The target is a peptidylprolyl isomerase from Sarcopterygii.

Target sequence: MGVEVETISPGDGRTFPKKGQTCVVHYTGMLQNGKKFDSSRDRNKPFRFKTGRQEVIKGFEEGTAQMSLGQRAKLTCTPDVAYGATGHPGVIPPNATLIFDVELLRLE

Starting nanobody, numbered sequentially along the chain: QLQLVESGGGLVQAGGSLRLSCTASGSAARMGWFRQGPGKEREFVAVIDVSSGRTYYVDSVKGRFTISRDNAKNTLYLQMNSLKSEDTAVYYCAAFASENVRSYYWGKGTRVTVSS

Co-folded model of the target and the binder:
Amino acid sequence: MGVEVETISPGDGRTFPKKGQTCVVHYTGMLQNGKKFDSSRDRNKPFRFKTGRQEVIKGFEEGTAQMSLGQRAKLTCTPDVAYGATGHPGVIPPNATLIFDVELLRLE
Amino acid sequence: QLQLVESGGGLVQAGGSLRLSCTASGSAARMGWFRQGPGKEREFVAVIDVSSGRTYYVDSVKGRFTISRDNAKNTLYLQMNSLKSEDTAVYYCAAFASENVRSYYWGKGTRVTVSS
Repeated sequence: MGVEVETISPGDGRTFPKKGQTCVVHYTGMLQNGKKFDSSRDRNKPFRFKTGRQEVIKGFEEGTAQMSLGQRAKLTCTPDVAYGATGHPGVIPPNATLIFDVELLRLE
Repeated sequence: QLQLVESGGGLVQAGGSLRLSCTASGSAARMGWFRQGPGKEREFVAVIDVSSGRTYYVDSVKGRFTISRDNAKNTLYLQMNSLKSEDTAVYYCAAFASENVRSYYWGKGTRVTVSS
């Protein structure tokens, strides 16, 4: 299934991440039960990653690539585009579906 | 990219011991070991939080395996005692960033064979 993208607030509808660009986002990552496991908002520092470099889990990258500049969206990542059967020990259990609240702030 | 190089694998008799090493080219927030046995999926073995030193183990290795780290050498260790045939696997070093959304880094693995 991969990643589902549900808009919370629309973006410009025309400016999308391209391979090699740096995405600047805020995100909050949660388990399906609502438990937060990570958040750039808690750190008060936008998170930066370059697309096409496998710097982030597949579902996060693929989901963010579908977002236009300024959009805030809920990404639902099935295990196969997240951490799969391995999980993230002590943080994310095996075979977990992850939910991210992501806001695309800038493309650089 | 962060590079991870494992060493220390080999052939050992059941009941014996081995110590695995993993040298990292950069820093990570957590480091750990996973393994993949014949015909099995890769499974978690142990993890250490670099700053706090907190450790976590899969139940099947508790009391037998000890994960540790030498900060000065940026080297992760797995001391494996009382080895059993079911511990036979390729052991992979893994590194995790502080931002949990980031991908893992994996080594190429080191083979451990436990003979009866």

None of these binders has been made or assayed, so every structure and outcome here is computed.

## Variant 1: Asn100 to Met

Changing the binder's Asn100 to Met is expected to enhance affinity. Asn lies against the target's Phe37 and Asp38 and hydrogen bonds to the Phe37 backbone. Met gives up that bond but keeps both neighbours and reaches on to target His88 and Val91, while its main chain still bonds to Asp38 and Tyr83. The longer, greasier side chain probably gains by covering more surface. The edit is carried forward.

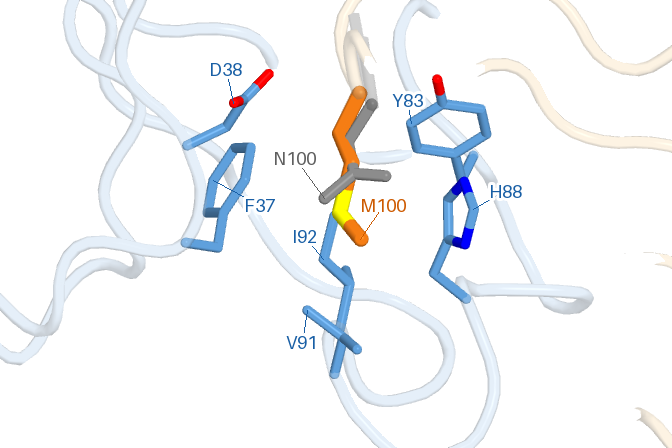
Asn100 to Met, with the old side chain in gray, the new one in orange, and target residues including Phe37, Asp38, His88 and Val91 in blue. These views use one predicted model apiece and draw its polar contacts as dashes; the text goes by what most predictions agree on, which may be fewer bonds.

## Variant 2: Positions 30, 102 and 104

With Arg30 to Met, Arg102 to Pro and Tyr104 to Ile together, predicted binding is weaker. The pose shifts, and the salt bridge from binder Arg102 to target Glu55 disappears. Pro102 moves into the target's hydrophobic pocket of Tyr27, Val56, Phe60 and Phe100, originally home to binder Val101, as though the loop has slipped by one residue. Ile104 moves over to target Glu55, Val56 and Ile57, and Met30 touches target His88 and Pro89 without arginine's hydrogen bonds. No single edit can be blamed, and none is kept.

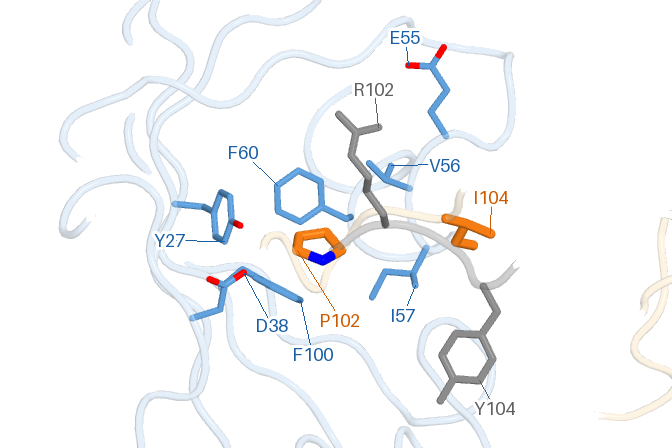
Arg102 to Pro and Tyr104 to Ile, with target Tyr27, Glu55, Val56, Ile57, Phe60 and Phe100.

## Variant 3: Tyr104 to Lys

Taking Tyr104 to Lys makes the nanobody more likely to bind, by the model. The tyrosine rests against target Tyr83, Thr86 and His88. Lysine trades that packing for a hydrogen bond to Thr86 and preserves the one to the target's Gly87 backbone. Nearby, binder Phe96 picks up target Pro89 and binder Met100 reaches target Ile92, although binder Arg102 loses its backbone bond to target Tyr83. A slimmer side chain may let the surrounding residues settle. Lys104 joins Met100 in the best design so far.

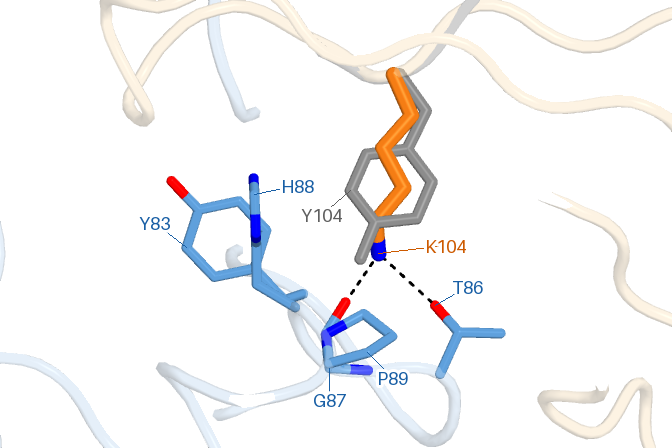
Tyr104 to Lys beside target Tyr83, Thr86, Gly87 and His88.

## Variant 4: Met100 to Asn

Returning Met100 to Asn is predicted to be deleterious. Asn hydrogen bonds to the target's Phe37 backbone and to His88, but no longer reaches Val91 or Ile92. As in the first variant, nonpolar coverage seems worth more here than added polar bonds, and Met stays.

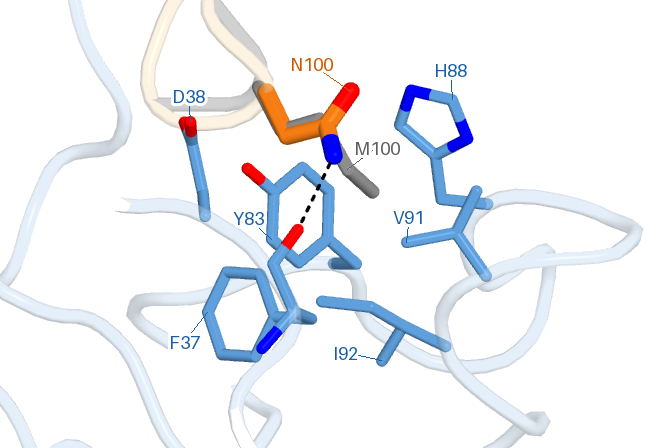
Met100 to Asn among target Phe37, His88, Val91 and Ile92.

## Variant 5: Met100 to Lys

The edit of Met100 to Lys is predicted to be neutral. Lysine retains the contacts with target Phe37, Asp38, His88 and Val91, missing only Ile92. Its long hydrocarbon stem presumably stands in for methionine. The best design so far is unchanged.

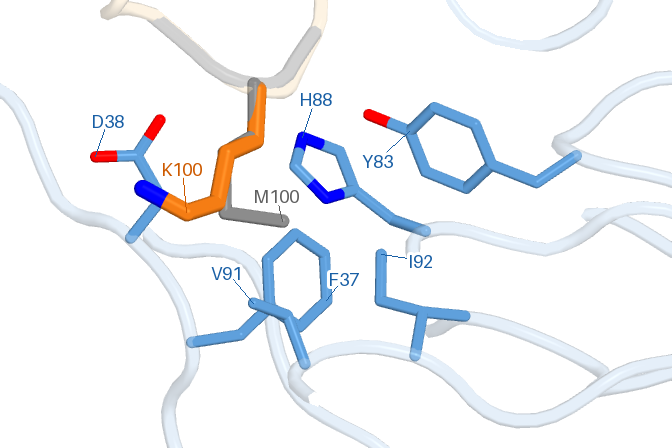
Met100 to Lys with target Phe37, Asp38, His88, Val91 and Ile92.

## Variant 6: Positions 96, 100 and 103

Combining Phe96 to Met, Met100 to Lys and Ser103 to Val leaves predicted binding about the same. Met96 holds on to target His88 but lets go of Pro89, and Lys100 again misses target Ile92. Val103 replaces serine's hydrogen bonds to the target's Gln54 and Val56 backbone with packing against Glu55 and Val56. Gains and losses may cancel, or each may be small. The set is not adopted.

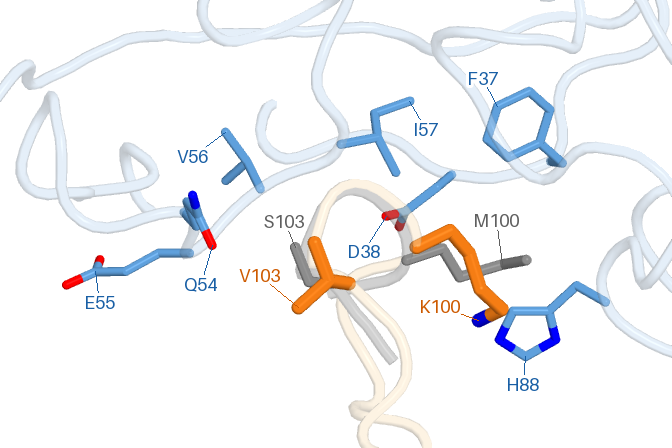
Met100 to Lys and Ser103 to Val, with target Phe37, Asp38, Gln54, Glu55 and Val56.

## Variant 7: Val101 to Arg

Switching Val101 to Arg is predicted to be severely damaging. Valine sits among the target's aromatic Tyr27, Phe47, Phe60 and Phe100, with its backbone bonded to target Ile57 and Tyr83. The arginine variant cannot be placed reliably, so there are no new contacts to read. A long, charged side chain is probably a poor match for this oily pocket, and Val stays.

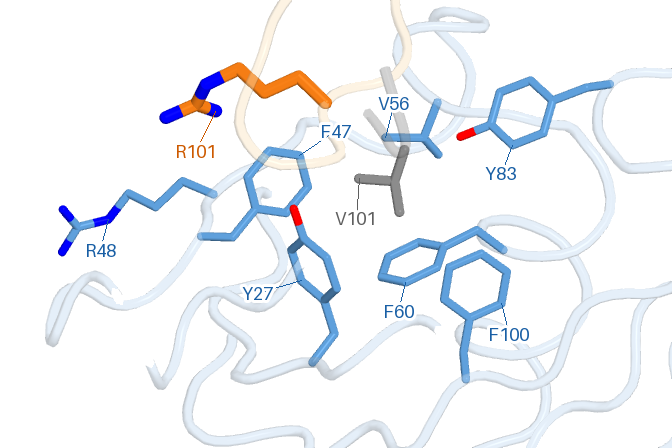
Val101 to Arg, laid onto the earlier design's pose, with target Tyr27, Phe47, Phe60 and Phe100.

## Variant 8: Val47 to Pro

Predicted binding is weaker when the binder's Val47 goes to Pro. Valine only grazes target Pro89, and proline makes fuller contact with it, so the interface does not explain the loss. Proline may strain the framework strand that carries it. The edit is dropped.

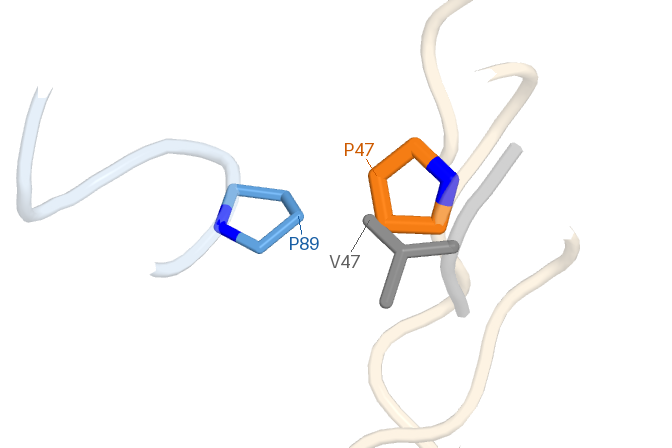
Val47 to Pro next to target Pro89.

## Variant 9: Ser103 to Tyr

Enlarging Ser103 to Tyr is expected to reduce affinity sharply. The main-chain bond to target Glu55 survives, but serine's bonds to the Gln54 and Val56 backbone give way to a contact with target Ile57. Valine also lacks those bonds in variant 6, with no overall penalty, so the bulk of the ring is the likelier problem. Ser is retained.

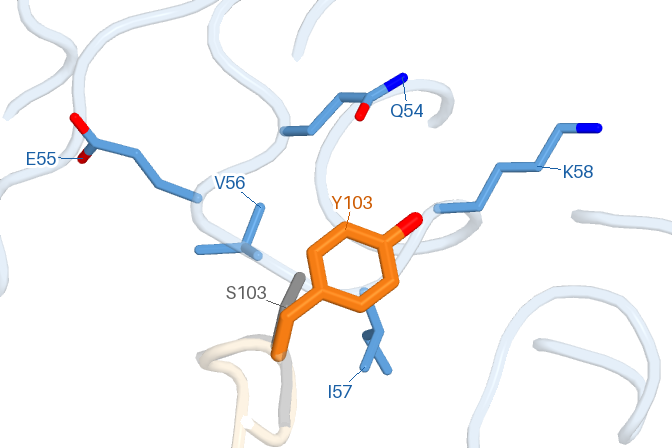
Ser103 to Tyr along target Gln54, Glu55, Val56 and Ile57.

## Variant 10: Arg30 to Val

After the edit of Arg30 to Val, the nanobody is less likely to bind, by the model. Arginine stretches out to hydrogen bond with the backbone of target Pro89, whereas valine makes no lasting contact with the target. It appears too short to span the gap, and Arg remains.

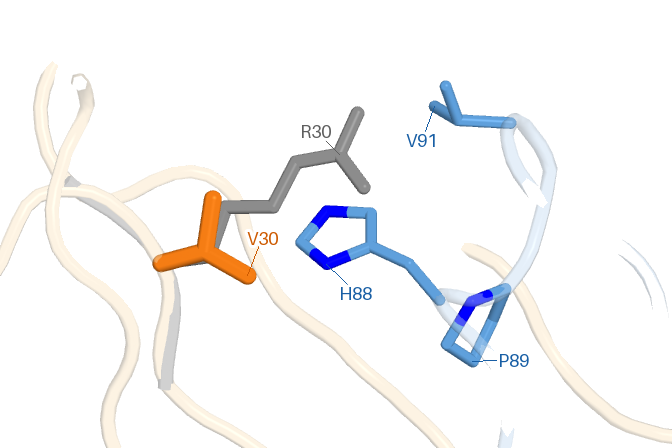
Arg30 to Val with target His88, Pro89 and Val91.

## Variant 11: Lys104 to Gln

Changing Lys104 to Gln is predicted to be tolerated, with no clear gain. Glutamine reproduces the hydrogen bonds to target Thr86 and the Gly87 backbone, and also leans on Tyr83. This suggests that the positive charge matters little here. The best design so far keeps Lys.

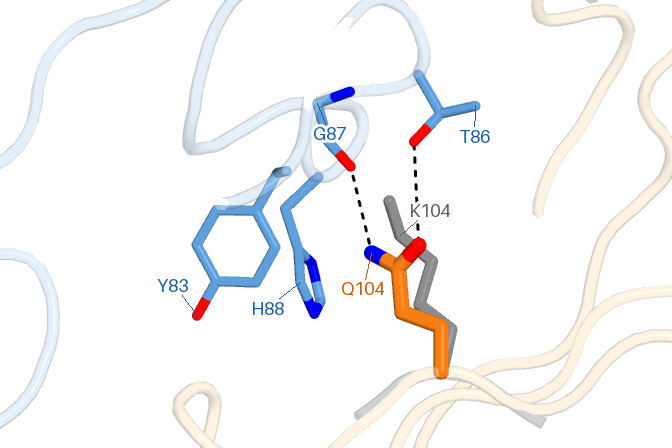
Lys104 to Gln near target Tyr83, Thr86 and Gly87.

## Variant 12: Val101 to Glu

With Val101 to Glu, predicted binding is far weaker. Valine's seat among the target's aromatic rings gives way to no dependable bound arrangement. Burying a carboxylate there would mean stripping away its water with little in return. Since arginine fares similarly, the pocket seems to reject larger, charged side chains of either sign. Val is kept.

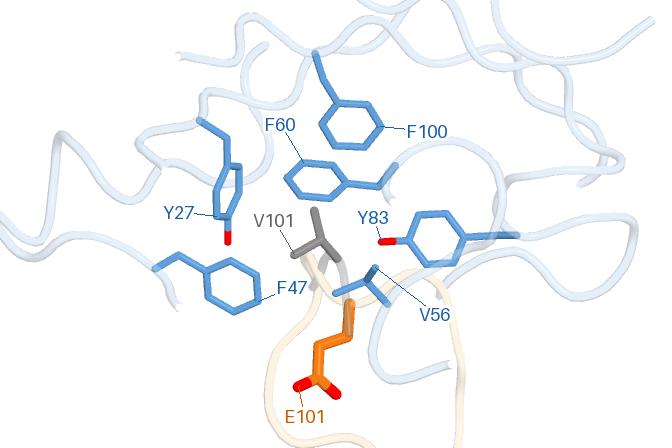
Val101 to Glu, superposed on the earlier design's pose, with target Tyr27, Phe47, Phe60 and Phe100.

## Variant 13: Positions 100, 103 and 104

Together, Met100 to Lys, Ser103 to Val and Lys104 to Ile are predicted to be advantageous. Lys100 covers most of methionine's footprint. Val103 lies against target Glu55 and Val56, and Ile104 against target Tyr83 and Thr86, each exchanging side-chain hydrogen bonds for nonpolar contact. Binder Arg102 also regains its backbone bond to target Tyr83.

Variant 6 shares Lys100 and Val103 without a gain, which hints that Ile104, or keeping the binder's Phe96, matters, but no variant separates these effects. All three edits enter the best design so far.

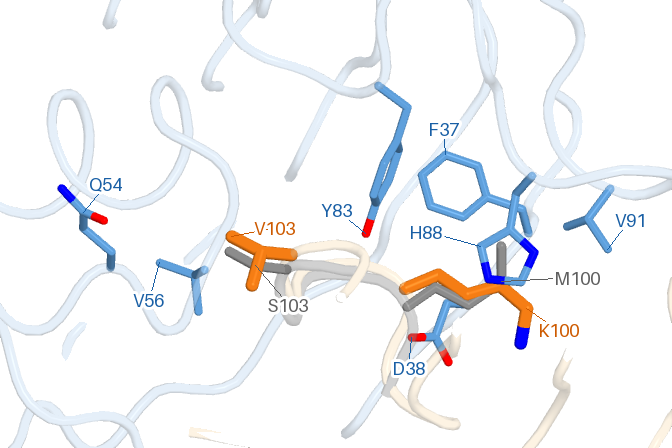
Met100 to Lys and Ser103 to Val, with target Phe37, Asp38, Gln54, Val56 and Tyr83.

## Variant 14: Glu99 to Val

Changing Glu99 to Val is expected to reduce affinity. Valine keeps glutamate's contact with target Phe47 and adds Tyr27. Elsewhere, though, hydrogen bonds vanish between binder Arg30 and target His88, and between the binder's Val101 backbone and target Tyr83. The local gain may come at the price of a poorer overall fit, and Glu stays.

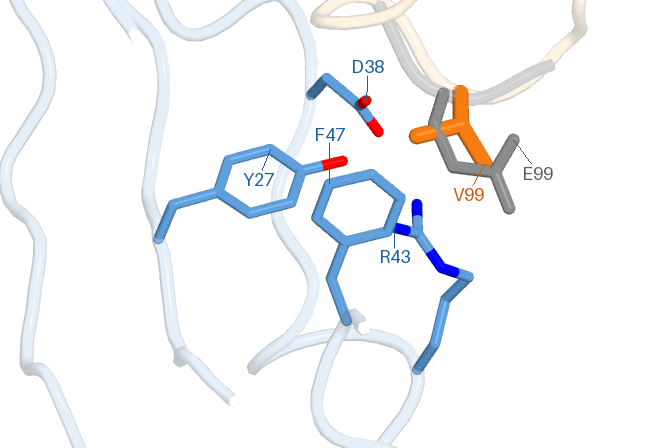
Glu99 to Val beside target Tyr27, Asp38, Arg43 and Phe47.

## Variant 15: Positions 30, 100 and 101

A variant carrying Arg30 to Leu, Lys100 to Tyr and Val101 to Phe is much less likely to bind, by the model. No trustworthy placement emerges. Leucine cannot supply arginine's hydrogen bonds to target His88 and Pro89, and the adjacent new rings may crowd the pocket and its rim. The individual costs cannot be separated, and all three edits are discarded.

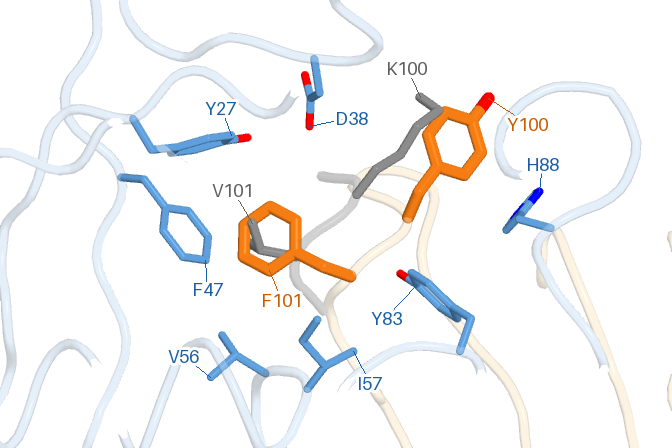
Val101 to Phe and Lys100 to Tyr, with target Tyr27, Asp38, Phe47, Tyr83 and His88.

## Variant 16: Positions 100, 102 and 103

The combination of Lys100 to Asn, Arg102 to Ile and Val103 to Ser is predicted to be strongly deleterious. The binder shifts, and Ile102 enters the target's aromatic pocket, taking over the backbone bond to target Ile57 from binder Val101. The salt bridge to target Glu55 is gone, and Asn100 and Ser103 only brush the surface. This echoes variant 2, so a hydrophobic residue at 102 may compete for the pocket and pull the loop out of register, though neither variant isolates that edit. Nothing is carried forward.

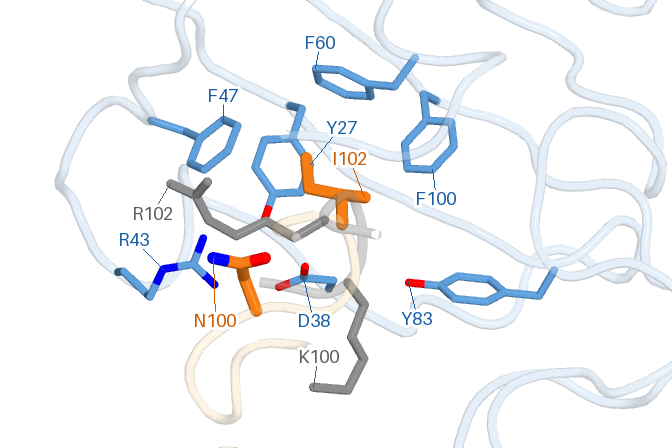
Arg102 to Ile and Lys100 to Asn, with target Tyr27, Asp38, Phe47, Phe60 and Phe100.

## Variant 17: Lys100 to Arg

Expected affinity is essentially unchanged by Lys100 to Arg. Arginine still runs along target Phe37, Asp38 and Val91 and adds a bond to the Phe37 backbone, while losing the His88 contact and the main-chain bond to Tyr83. Another long side chain seems to serve equally well, and Lys remains.

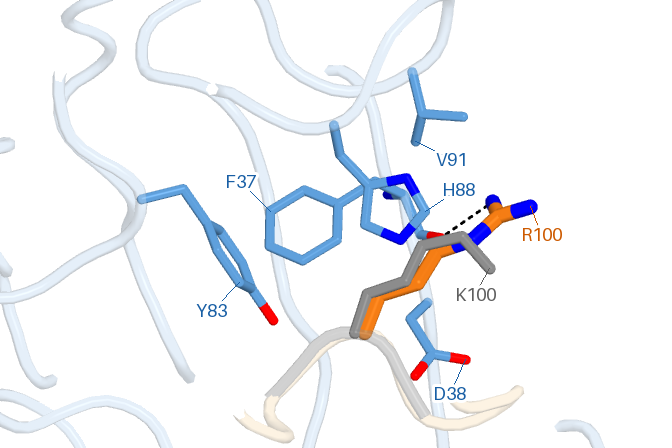
Lys100 to Arg among target Phe37, Asp38, Tyr83, His88 and Val91.

## Variant 18: Arg102 to Tyr

Predicted binding is much weaker after Arg102 to Tyr. Arginine lies across target Phe47, hydrogen bonds to the Arg48 backbone and forms a salt bridge with Glu55. Tyrosine touches Phe47 and Glu55 but makes neither polar interaction. The charged tip of arginine is therefore probably what this site rewards, and Arg is kept.

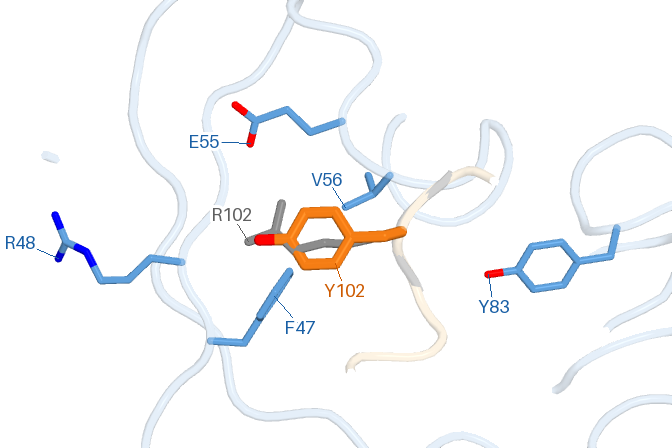
Arg102 to Tyr with target Phe47, Arg48 and Glu55.

## Variant 19: Lys100 to Glu

Reversing the charge with Lys100 to Glu is predicted to be damaging. Glutamate keeps lysine's contacts and adds a hydrogen bond to target His88, but binder Arg30 loses its own bond to that histidine, and binder Val101 loses its bond to target Tyr83. Repulsion from the target's Asp38 is a plausible cause, given that Met, Lys and Arg are all accepted. The edit is not kept.

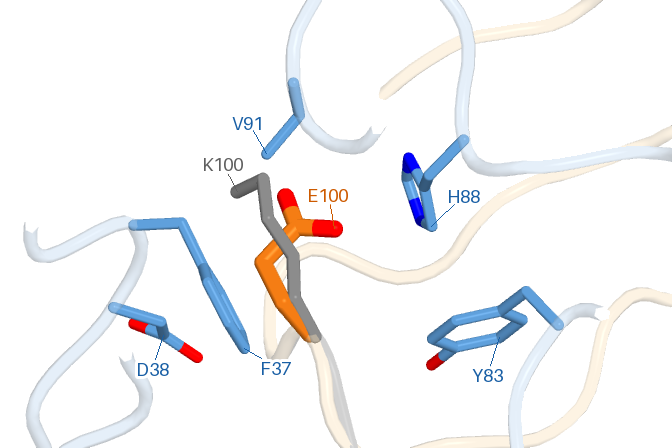
Lys100 to Glu near target Phe37, Asp38, Tyr83 and His88.

## What this target wants from a binder

The best design overall is variant 13, which is predicted to bind far more strongly than the start. Its net edits are Asn100 to Lys, Ser103 to Val and Tyr104 to Ile, and its interface is modelled with confidence.

Final sequence: QLQLVESGGGLVQAGGSLRLSCTASGSAARMGWFRQGPGKEREFVAVIDVSSGRTYYVDSVKGRFTISRDNAKNTLYLQMNSLKSEDTAVYYCAAFASEKVRVIYWGKGTRVTVSS

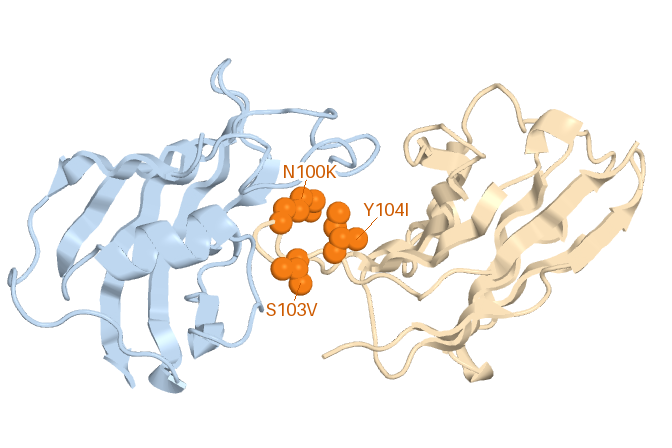
The whole final complex, with the target in pale blue, the binder in pale orange and the side chains that differ from the start as orange spheres.

The predictions favor an interface carried by binder residues 99 to 104, whose backbone bonds to target Asp38, Glu55, Ile57 and Tyr83. At its centre they favor a compact, hydrophobic Val101 in the aromatic pocket, followed by Arg102 paired with target Glu55. Position 100 does best with a long, neutral or positive side chain such as Met, Lys or Arg. Val103 and Ile104 are favored in combination with Lys100, though Ser at 103 and Lys or Gln at 104 are also accommodated. Around this loop, binder Arg30, Phe34, Phe44, Phe96 and Trp106 hold the target's segment from Thr86 to Pro89.

The predictions weigh most heavily against a charge at binder position 101, a bulky ring at 103 and the loss of Arg102, where an aliphatic replacement may also shift the loop. They give smaller but clear penalties to Asn or Glu at 100, Val at 30 or 99, and Pro at 47.